The target is a bacterial Fido domain-containing protein: MTRYLTPEQVLFIHSRLVQETGGAYGIRDLSMLLSALGRPQATFDGNELYGDIFSKAAALMDSLIRNHPFLDGNKRAAVTAAALFLRMNGYVLLVPNEEMVRFTLACAQSQAVLEEITAWFQRFCSPL

The starting antibody Fv, numbered sequentially along each chain (H: heavy, L: light): VH: QVQLQQSGPRLVRPSQTLSLTCAISGDSITSENSLWSWIRQSPSRGLEWLGRTSFFNGIINKYAVSVESRITVNPDTSRNQFTLQLNSVTPEDTALYYCARSRVTLFKIHGLKYWGQGTLVTVSS VL: QSALTQPASVSGSPGQSITISCTGTSSDIGGYDIVHWYQQHPDKAPKVLLYEYSKRASGVSSRFSGSKSGNTASLTISGLQAEDQADYHCQSLGYKTPFVFGGGTKLTVL

Structure prediction before any mutation:
């Protein structure tokens, strides 16, 4: 059974990231946050739109980056939330810091489509 | 602090099941940040990780491909211990067996900080 | 590919510095920053020395240091002492096996 993030978990992640790295606390758009967190569970005609853990993580990361729900730290919050989602579902994201920064920036610049984000998670996740 | 104490037979006949126990003190086997592993050591192969059990949103087990068809690692929460079962052993399974503990964090799997004392298991007729 | 390559043995005299290499592939050492080093004295379990290729475990002397370049991690022991005579193992994360070990290096202090 897939475990999904709650808004409380993501808000906690965001507050800790801003505390550590600086920037403005706070939510720019709560409805955009809730929309992003709901995206991995999206269905069409009773079927899940994202059928595996890696595509769900990709949808989460992409949606948090694109929806821009926080004042600051949206990129870092997105990759950290995806990592926590993966951890809750039996995977650990093991990626060099330089590659994490590179790819997260590529996602923010619309330089990675969803299939590429899914493949990136497939490449850098290890089962627990 | 954390201590691992091993027990089990030191001689096993070919085709039988090798079974070892690792008792944990100083922490709970259900600690969500812990990976509880079995490793063996032989002169020809050096250190070889065999498998692990962990508790994160339920029991999660992982086994090395080389032994995955023969191995089971079983946690026992009531006794705060975990076991290794390796089926259909051959003399090539003769080795010094260790249990060990490592931590896992959001982005990292940490090193094996705590080790049992080791159990030399000989597989011979 | 399933194992990391270490020299079988290394020797040095007291006071000298020695380096033990650990070479893997882009699928383990080259792809991840998770390289750990263990010291093992005769008849004892391994003891973690370095984690994340360069970070010393608690209580480990500053004489032990580590680095990584490409697919190779290195353990350096400066100011060799008799008690450094031991086996040294590197360990990294493999693609499908979370703990990939090297073959081990026997250090002899002359």
């Amino acid at each position: 059974m897939t475990r999904y993030l709650t808004p409380e978990q993501v808000l906690f992640i965001h507050s800790r990231l801003v505390q550590e790295t600086g920037g403005a606390y706070g939510i720019r758009d709560l409805s955009m946050l809730l929309s992003a967190l709901g995206r991995p569970q999206a269905t069409f005609d009773g079927n899940e739109l994202y059928g595996d853990i890696f595509s769900k993580a990709a949808a989460l990361m992409d949606s948090l980056i694109r929806n821009h729900p926080f004042l600051d730290g949206n990129k870092r919050a997105a990759v950290t939330a995806a990592a926590l989602f993966l951890r809750m579902n039996g995977y650990v994201l093991l990626v060099p810091n330089e590659e994490m920064v590179r790819f997260t920036l590529a996602c923010a610049q619309s330089q990675a489509v969803l299939e590429e984000i899914t493949a990136w998670f497939q490449r850098f996740c290890s089962p627990l | 602090q954390v201590q691992l104490q091993q027990s089990g037979p030191r001689l096993v006949r070919p085709s039988q099941t090798l079974s070892l126990t690792c008792a944990i003190s100083g922490d709970s086997i259900t600690s969500e940040n812990s990976l509880w592993s079995w490793i063996r050591q032989s002169p020809s192969r050096g250190l070889e990780w065999l498998g692990r059990t962990s508790f994160f949103n339920g029991i999660i087990n992982k086994y090395a491909v080389s032994v995955e068809s023969r191995i089971t690692v079983n946690p026992d929460t009531s006794r705060n211990q975990f076991t290794l079962q390796l089926n259909s052993v051959t003399p090539e399974d003769t080795a010094l067996y260790y249990c060990a503990r490592s931590r896992v964090t959001l982005f990292k799997i940490h090193g094996l900080k705590y080790w049992g004392q080791g159990t030399l298991v000989t597989v011979s007729s | 590919q399933s194992a990391l390559t270490q020299p079988a043995s290394v020797s040095g005299s007291p006071g000298q510095s020695i380096t033990i290499s650990c070479t893997g592939t882009s699928s383990d050492i080259g792809g991840y920053d998770i390289v750990h080093w263990y010291q093992q004295h005769p008849d004892k379990a391994p003891k973690v020395l370095l984690y994340e290729y360069s970070k010393r475990a608690s209580g480990v002397s500053s004489r032990f240091s580590g680095s990584k370049s490409g697919n190779t991690a290195s353990l350096t022991i400066s100011g060799l002492q008799a008690e450094d005579q031991a086996d040294y193992h590197c360990q990294s994360l493999g693609y499908k096996t979370p703990f990939v070990f090297g073959g081990g290096t026997k250090l002899t202090v002359l």

The structures and binding effects here are model predictions, so experiments could show something different.

Design 1, H:p.Asn57Leu/L:p.Tyr95Ile, ranks worse than the starting sequence, which remains the parent. Originally, H:Asn57 hydrogen-bonds to target Arg3 and rests against it, while L:Tyr95 grazes target Arg123. The mutant cannot be placed reliably on the target, so its contacts offer no explanation.

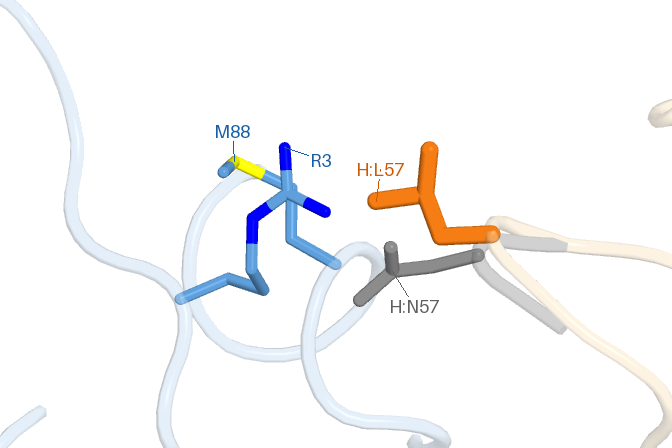
H:p.Asn57Leu overlaid on the parent's pose near target Arg3 and Met88, with the old side chain gray, the new one orange and target residues blue. Throughout, dashed lines are the polar contacts of just the one model drawn; the discussion ignores those that don't recur across predictions.

Design 2, H:p.Ile60Tyr/L:p.Lys96Gly/L:p.Thr97Ala, is predicted to boost binding greatly and becomes the parent sequence. In CDR-H2, H:Tyr60 keeps the isoleucine's contact with target Leu128 and also reaches Gly90. In CDR-L3, two previously unengaged positions now make light contact, L:Gly96 with target Ser126 and Pro127, and L:Ala97 with Leu94 and Ser126. The hydrogen bond to the target's Pro127 backbone passes from H:Arg52 to framework residue H:Lys62. A longer aromatic side chain and a slimmer loop may fit more closely, but no single mutation can be credited.

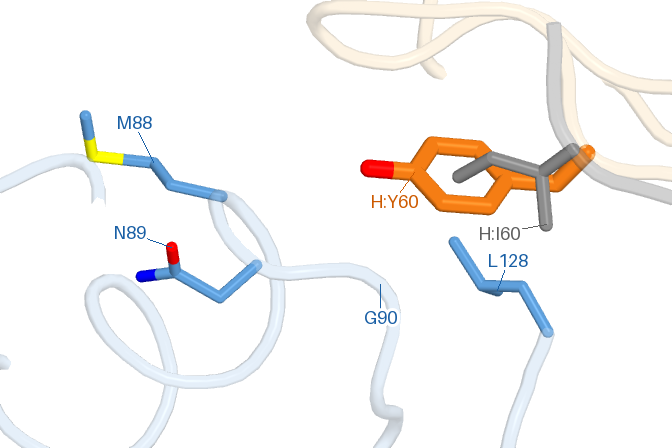
H:p.Ile60Tyr with target Met88, Asn89, Gly90 and Leu128.

With design 3, L:p.Gly31Arg, predicted binding is improved, and the mutation is kept. The CDR-L1 glycine only brushes target Pro96, whereas arginine hydrogen-bonds to the backbone of target Arg123. That bond apparently outweighs the cost of bringing two positive charges together.

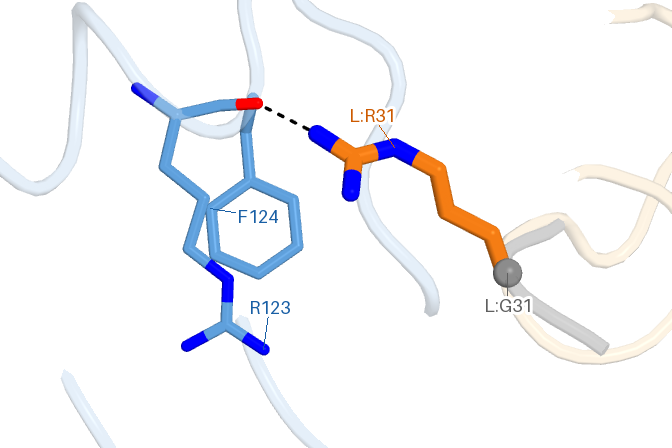
L:p.Gly31Arg with target Arg123 and Phe124.

Design 4, L:p.Leu93Asp/L:p.Gly96Ala, ranks far worse and is dropped. L:Leu93 sits against target Leu94, a hydrophobic contact that aspartate loses. L:Ala96 gives up the glycine's light contacts, and the H:Lys62 bond to target Pro127 disappears. Despite new hydrogen bonds from CDR-H2, putting a charge beside a leucine is plausibly costly, though the alanine may contribute.

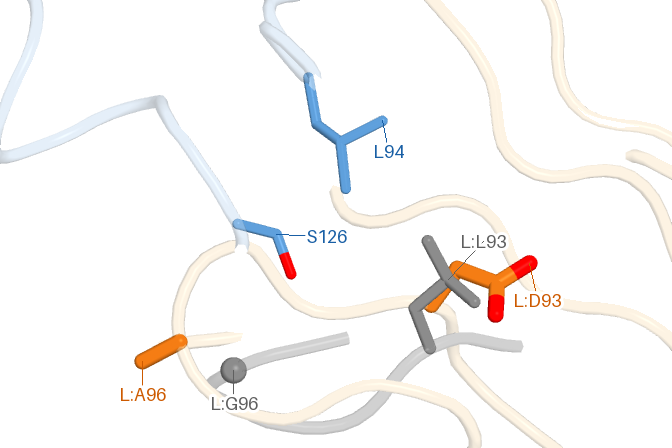
L:p.Leu93Asp/L:p.Gly96Ala with target Leu94 and Ser126.

Design 5, H:p.Ser31Asn/H:p.Asn33Asp/H:p.Asn57Leu, is predicted to diminish binding, so the parent sequence stays. In CDR-H1, position 31 makes no lasting contact either way, while H:Asp33 loses the asparagine's hydrogen bond to target Arg87 despite its complementary charge. H:Leu57 trades a hydrogen bond to the target's Met88 backbone for packing there, and its own backbone bonds to Arg3. The lost side-chain bonds may account for the decline.

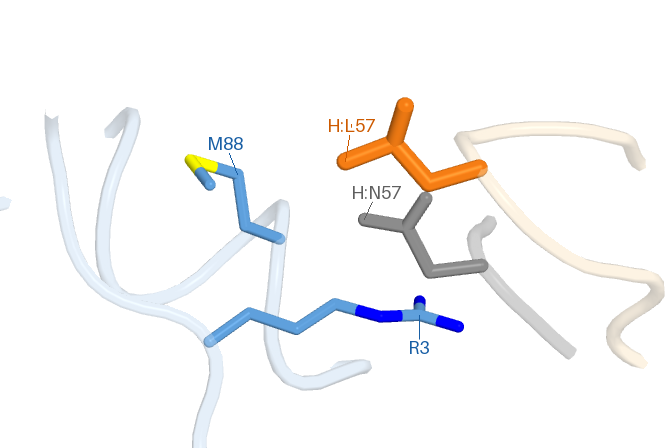
H:p.Asn57Leu with target Arg3 and Met88.

For design 6, H:p.Glu32Leu/L:p.Tyr32Phe, predicted binding is reduced, and neither mutation is kept. H:Leu32 makes a backbone hydrogen bond to target Arg87, which the glutamate only skims, and either ring at L:32 lies against target Leu94. These contacts do not explain the loss.

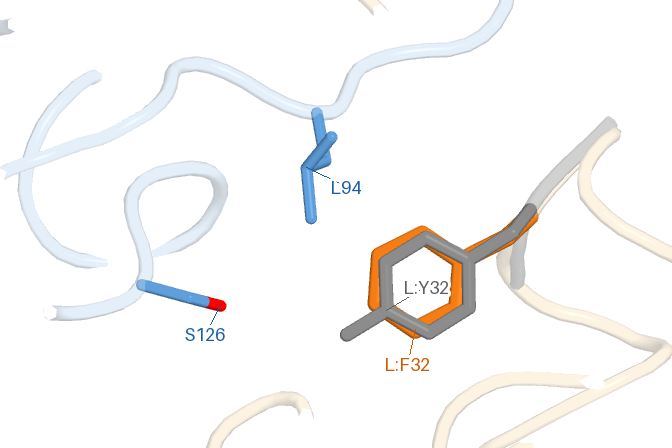
L:p.Tyr32Phe with target Leu94 and Ser126.

Design 7, H:p.Val104Ile/H:p.Lys113Asp, ranks better and becomes the parent sequence. Both mutations are in CDR-H3. Isoleucine, one carbon larger, keeps the valine's contact with target Val92 and adds Arg87. That arginine gains a hydrogen bond to the H:Leu106 backbone and loses one to H:Asn33. Fuller packing is a reasonable explanation, although H:113, which has no persistent target contact before or after, could act through charge or loop shape.

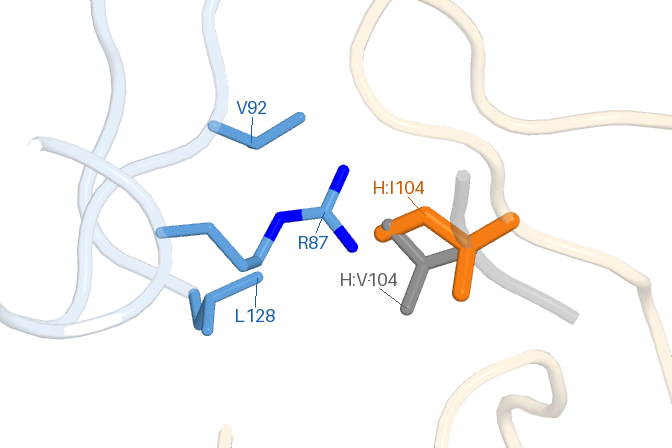
H:p.Val104Ile with target Arg87, Val92 and Leu128.

Design 8, H:p.Asn57Trp/L:p.Tyr32Phe, is predicted to diminish binding sharply and is discarded. Both new residues touch more of the target: tryptophan extends from Arg3 to Gln9 and Met88, and phenylalanine adds Phe124 to Leu94. However, H:Tyr60 leaves target Leu128, and the hydrogen bonds from H:Lys62 to Pro127 and H:Thr105 to Arg87 vanish. The local gains seem to come at the expense of the wider fit.

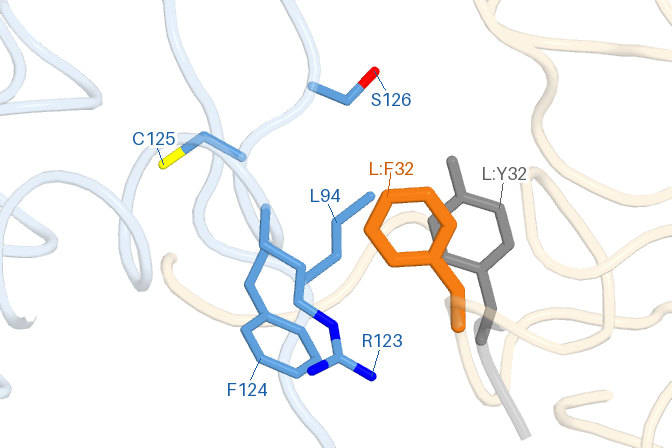
L:p.Tyr32Phe with target Leu94, Arg123, Phe124, Cys125 and Ser126.

Design 9, H:p.Ser34Ala/H:p.Asn57Leu/L:p.Tyr95Thr, leaves predicted binding essentially unchanged, and the parent sequence stands. Neither H:34 nor L:95 engages the target before or after. H:Leu57 stays against target Arg3, adding a backbone bond to it and contact with Met88, while the H:Leu106 bond to Arg87 is lost. Leucine is tolerated in this combination, which cautions against blaming it alone for designs 1 and 5.

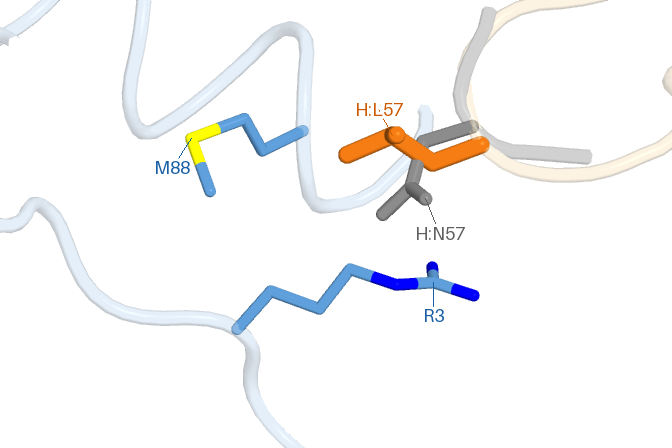
H:p.Asn57Leu beside target Arg3 and Met88.

Design 10, H:p.Arg52Val, ranks far worse and is not kept. This CDR-H2 arginine only grazes target Leu128, and valine makes no lasting contact. Other residues shift, however: H:Phe56 moves from target Met88 to Leu128, H:Tyr60 leaves Gly90, and H:Lys62 loses its bond to Pro127. The arginine probably helps position these neighbors.

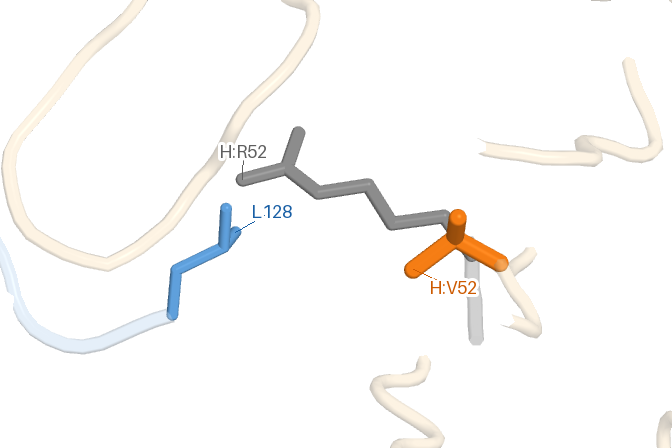
H:p.Arg52Val with target Leu128.

In design 11, H:p.Asn57Gln/H:p.Tyr60Ile/L:p.Tyr32Asp, predicted binding is reduced, so the parent sequence is retained. Glutamine gains a hydrogen bond to target Arg3, but isoleucine no longer reaches Gly90 and aspartate loses the ring's contact with Leu94. The CDR-H3 backbone bonds to target Arg87 also go. Losing either aromatic residue could be responsible.

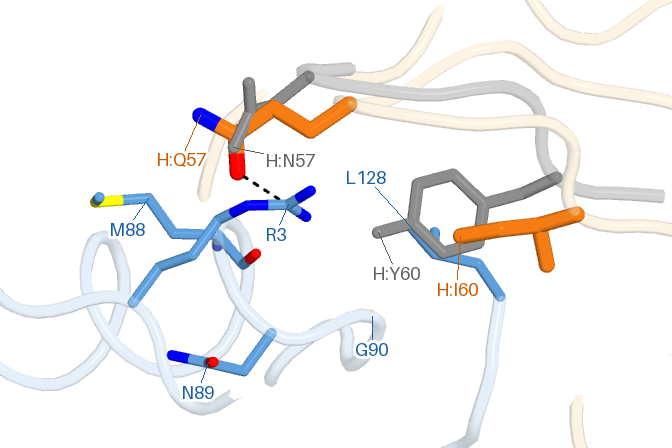
H:p.Tyr60Ile/H:p.Asn57Gln with target Arg3, Met88, Asn89, Gly90 and Leu128.

Design 12, H:p.Gly58Arg/H:p.His110Gly, ranks about level with the parent sequence and is not adopted. These CDR-H2 and CDR-H3 positions make no consistent target contact in either form, which may explain the tolerance. The H:Leu106 bond to target Arg87 again disappears without evident cost.

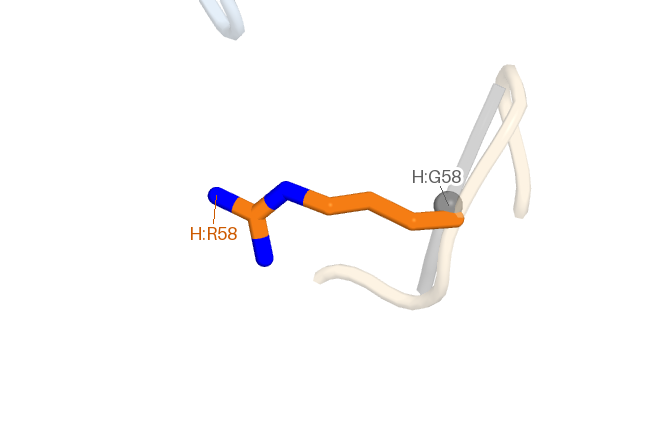
H:p.Gly58Arg, with no target residue close enough to draw.

With design 13, H:p.Glu32Asp/H:p.Tyr60Gln/L:p.Asp33Ile, predicted binding is greatly reduced, and all three are dropped. H:Asp32 gains a backbone bond to target Arg87, but H:Gln60 loses Gly90 and only brushes Leu128. L:Ile33 also loses the aspartate's contact with target Pro96. A flexible, polar glutamine is probably a poor substitute for the ring, though its effect is not isolated.

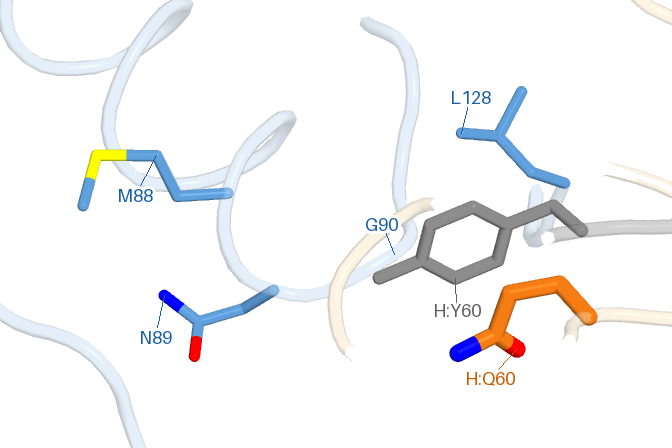
H:p.Tyr60Gln with target Met88, Asn89, Gly90 and Leu128.

Design 14, H:p.Ile109Ser, is predicted to diminish binding markedly and is rejected. This CDR-H3 isoleucine presses against target Leu94, which the small, polar serine scarcely reaches. H:Lys62 also loses its hold on target Pro127 and Leu128, and H:Ile104 leaves Arg87. Hydrogen bonds appear elsewhere, but they seem unable to replace the hydrophobic packing.

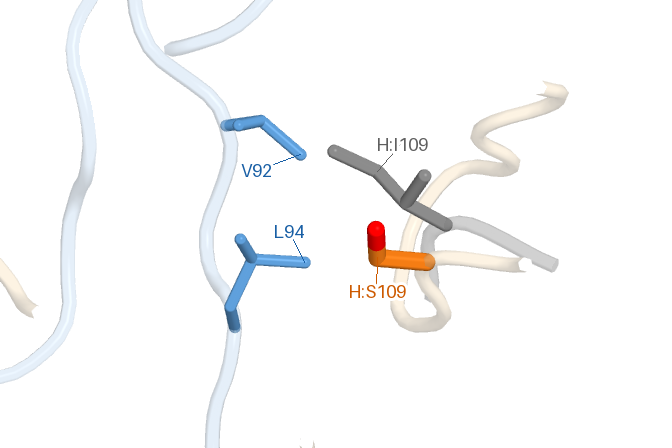
H:p.Ile109Ser with target Val92 and Leu94.

Design 15, H:p.Phe56Trp/H:p.Tyr60Leu/L:p.Gly96Tyr, ranks far worse, leaving the parent sequence in place. Tryptophan exchanges the phenylalanine's contact with target Leu84 for Leu128 and bonds to the Arg87 backbone. H:Leu60 keeps target Leu128 but misses Gly90, while L:Tyr96 leans on Pro127, which glycine only grazes. Added bulk or the missing H:60 ring may disturb the fit, but the effects cannot be separated.

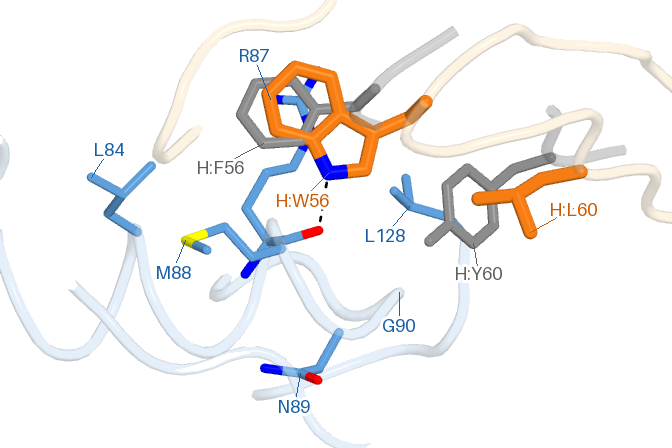
H:p.Phe56Trp/H:p.Tyr60Leu with target Leu84, Arg87, Met88, Asn89, Gly90 and Leu128.

For design 16, L:p.Tyr95Thr, predicted binding is about unchanged, and the mutation is not carried forward. Neither residue holds a target contact, consistent with design 9, and losing the H:Leu106 bond to target Arg87 again seems to matter little.

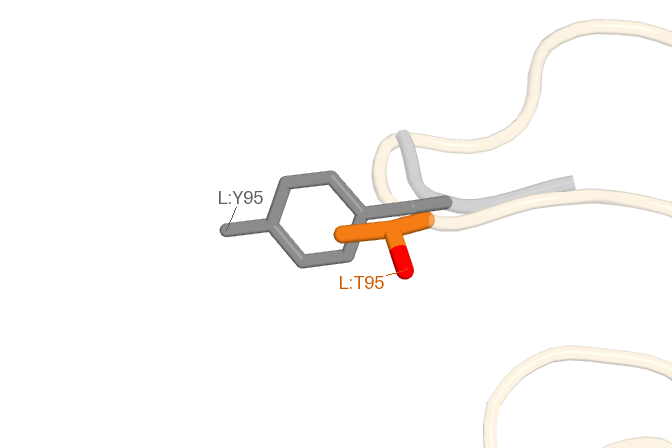
L:p.Tyr95Thr, with no target residue near enough to show.

The best overall is design 7, which ranks far better than the start and has a confidently predicted interface. It carries H:p.Ile60Tyr/H:p.Val104Ile/H:p.Lys113Asp/L:p.Gly31Arg/L:p.Lys96Gly/L:p.Thr97Ala.

Its sequence is: VH: QVQLQQSGPRLVRPSQTLSLTCAISGDSITSENSLWSWIRQSPSRGLEWLGRTSFFNGIYNKYAVSVESRITVNPDTSRNQFTLQLNSVTPEDTALYYCARSRITLFKIHGLDYWGQGTLVTVSS VL: QSALTQPASVSGSPGQSITISCTGTSSDIGRYDIVHWYQQHPDKAPKVLLYEYSKRASGVSSRFSGSKSGNTASLTISGLQAEDQADYHCQSLGYGAPFVFGGGTKLTVL

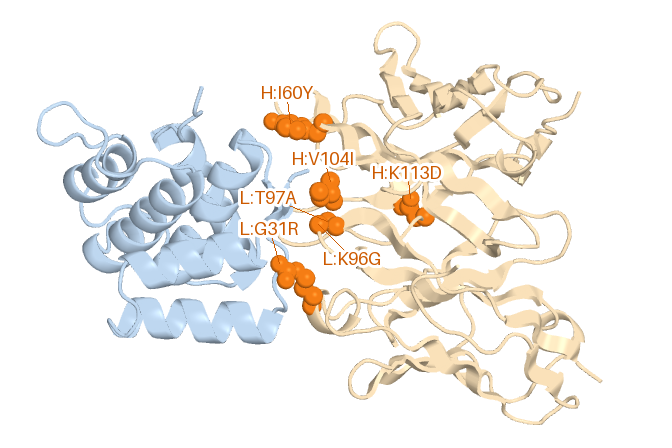
The final complex, with the target pale blue, the binder pale orange and side chains that differ from the start as orange spheres.

Against this target, the predictions favor a hydrophobic CDR-H3. H:Ile104, H:Leu106 and H:Phe107 cover the target helix from Val79 to Arg87 and the strand at Val92 and Leu93, while the loop's backbone hydrogen-bonds to Arg87. Target Leu94 appears to need nonpolar or aromatic partners, most clearly H:Ile109 and probably L:Tyr32 and L:Leu93.

Around that core, they favor H:Phe56 against target Leu84, Arg87 and Met88, and H:Tyr60 across Gly90 and Leu128, together with small residues at L:96 and L:97. Long hydrogen-bond donors, H:Lys62 and L:Arg31, reach the target backbone at Pro127 and Arg123. The predictions argue against short polar residues facing target Leu94, against treating H:Arg52 as expendable because it touches so little, and against added bulk that displaces established contacts.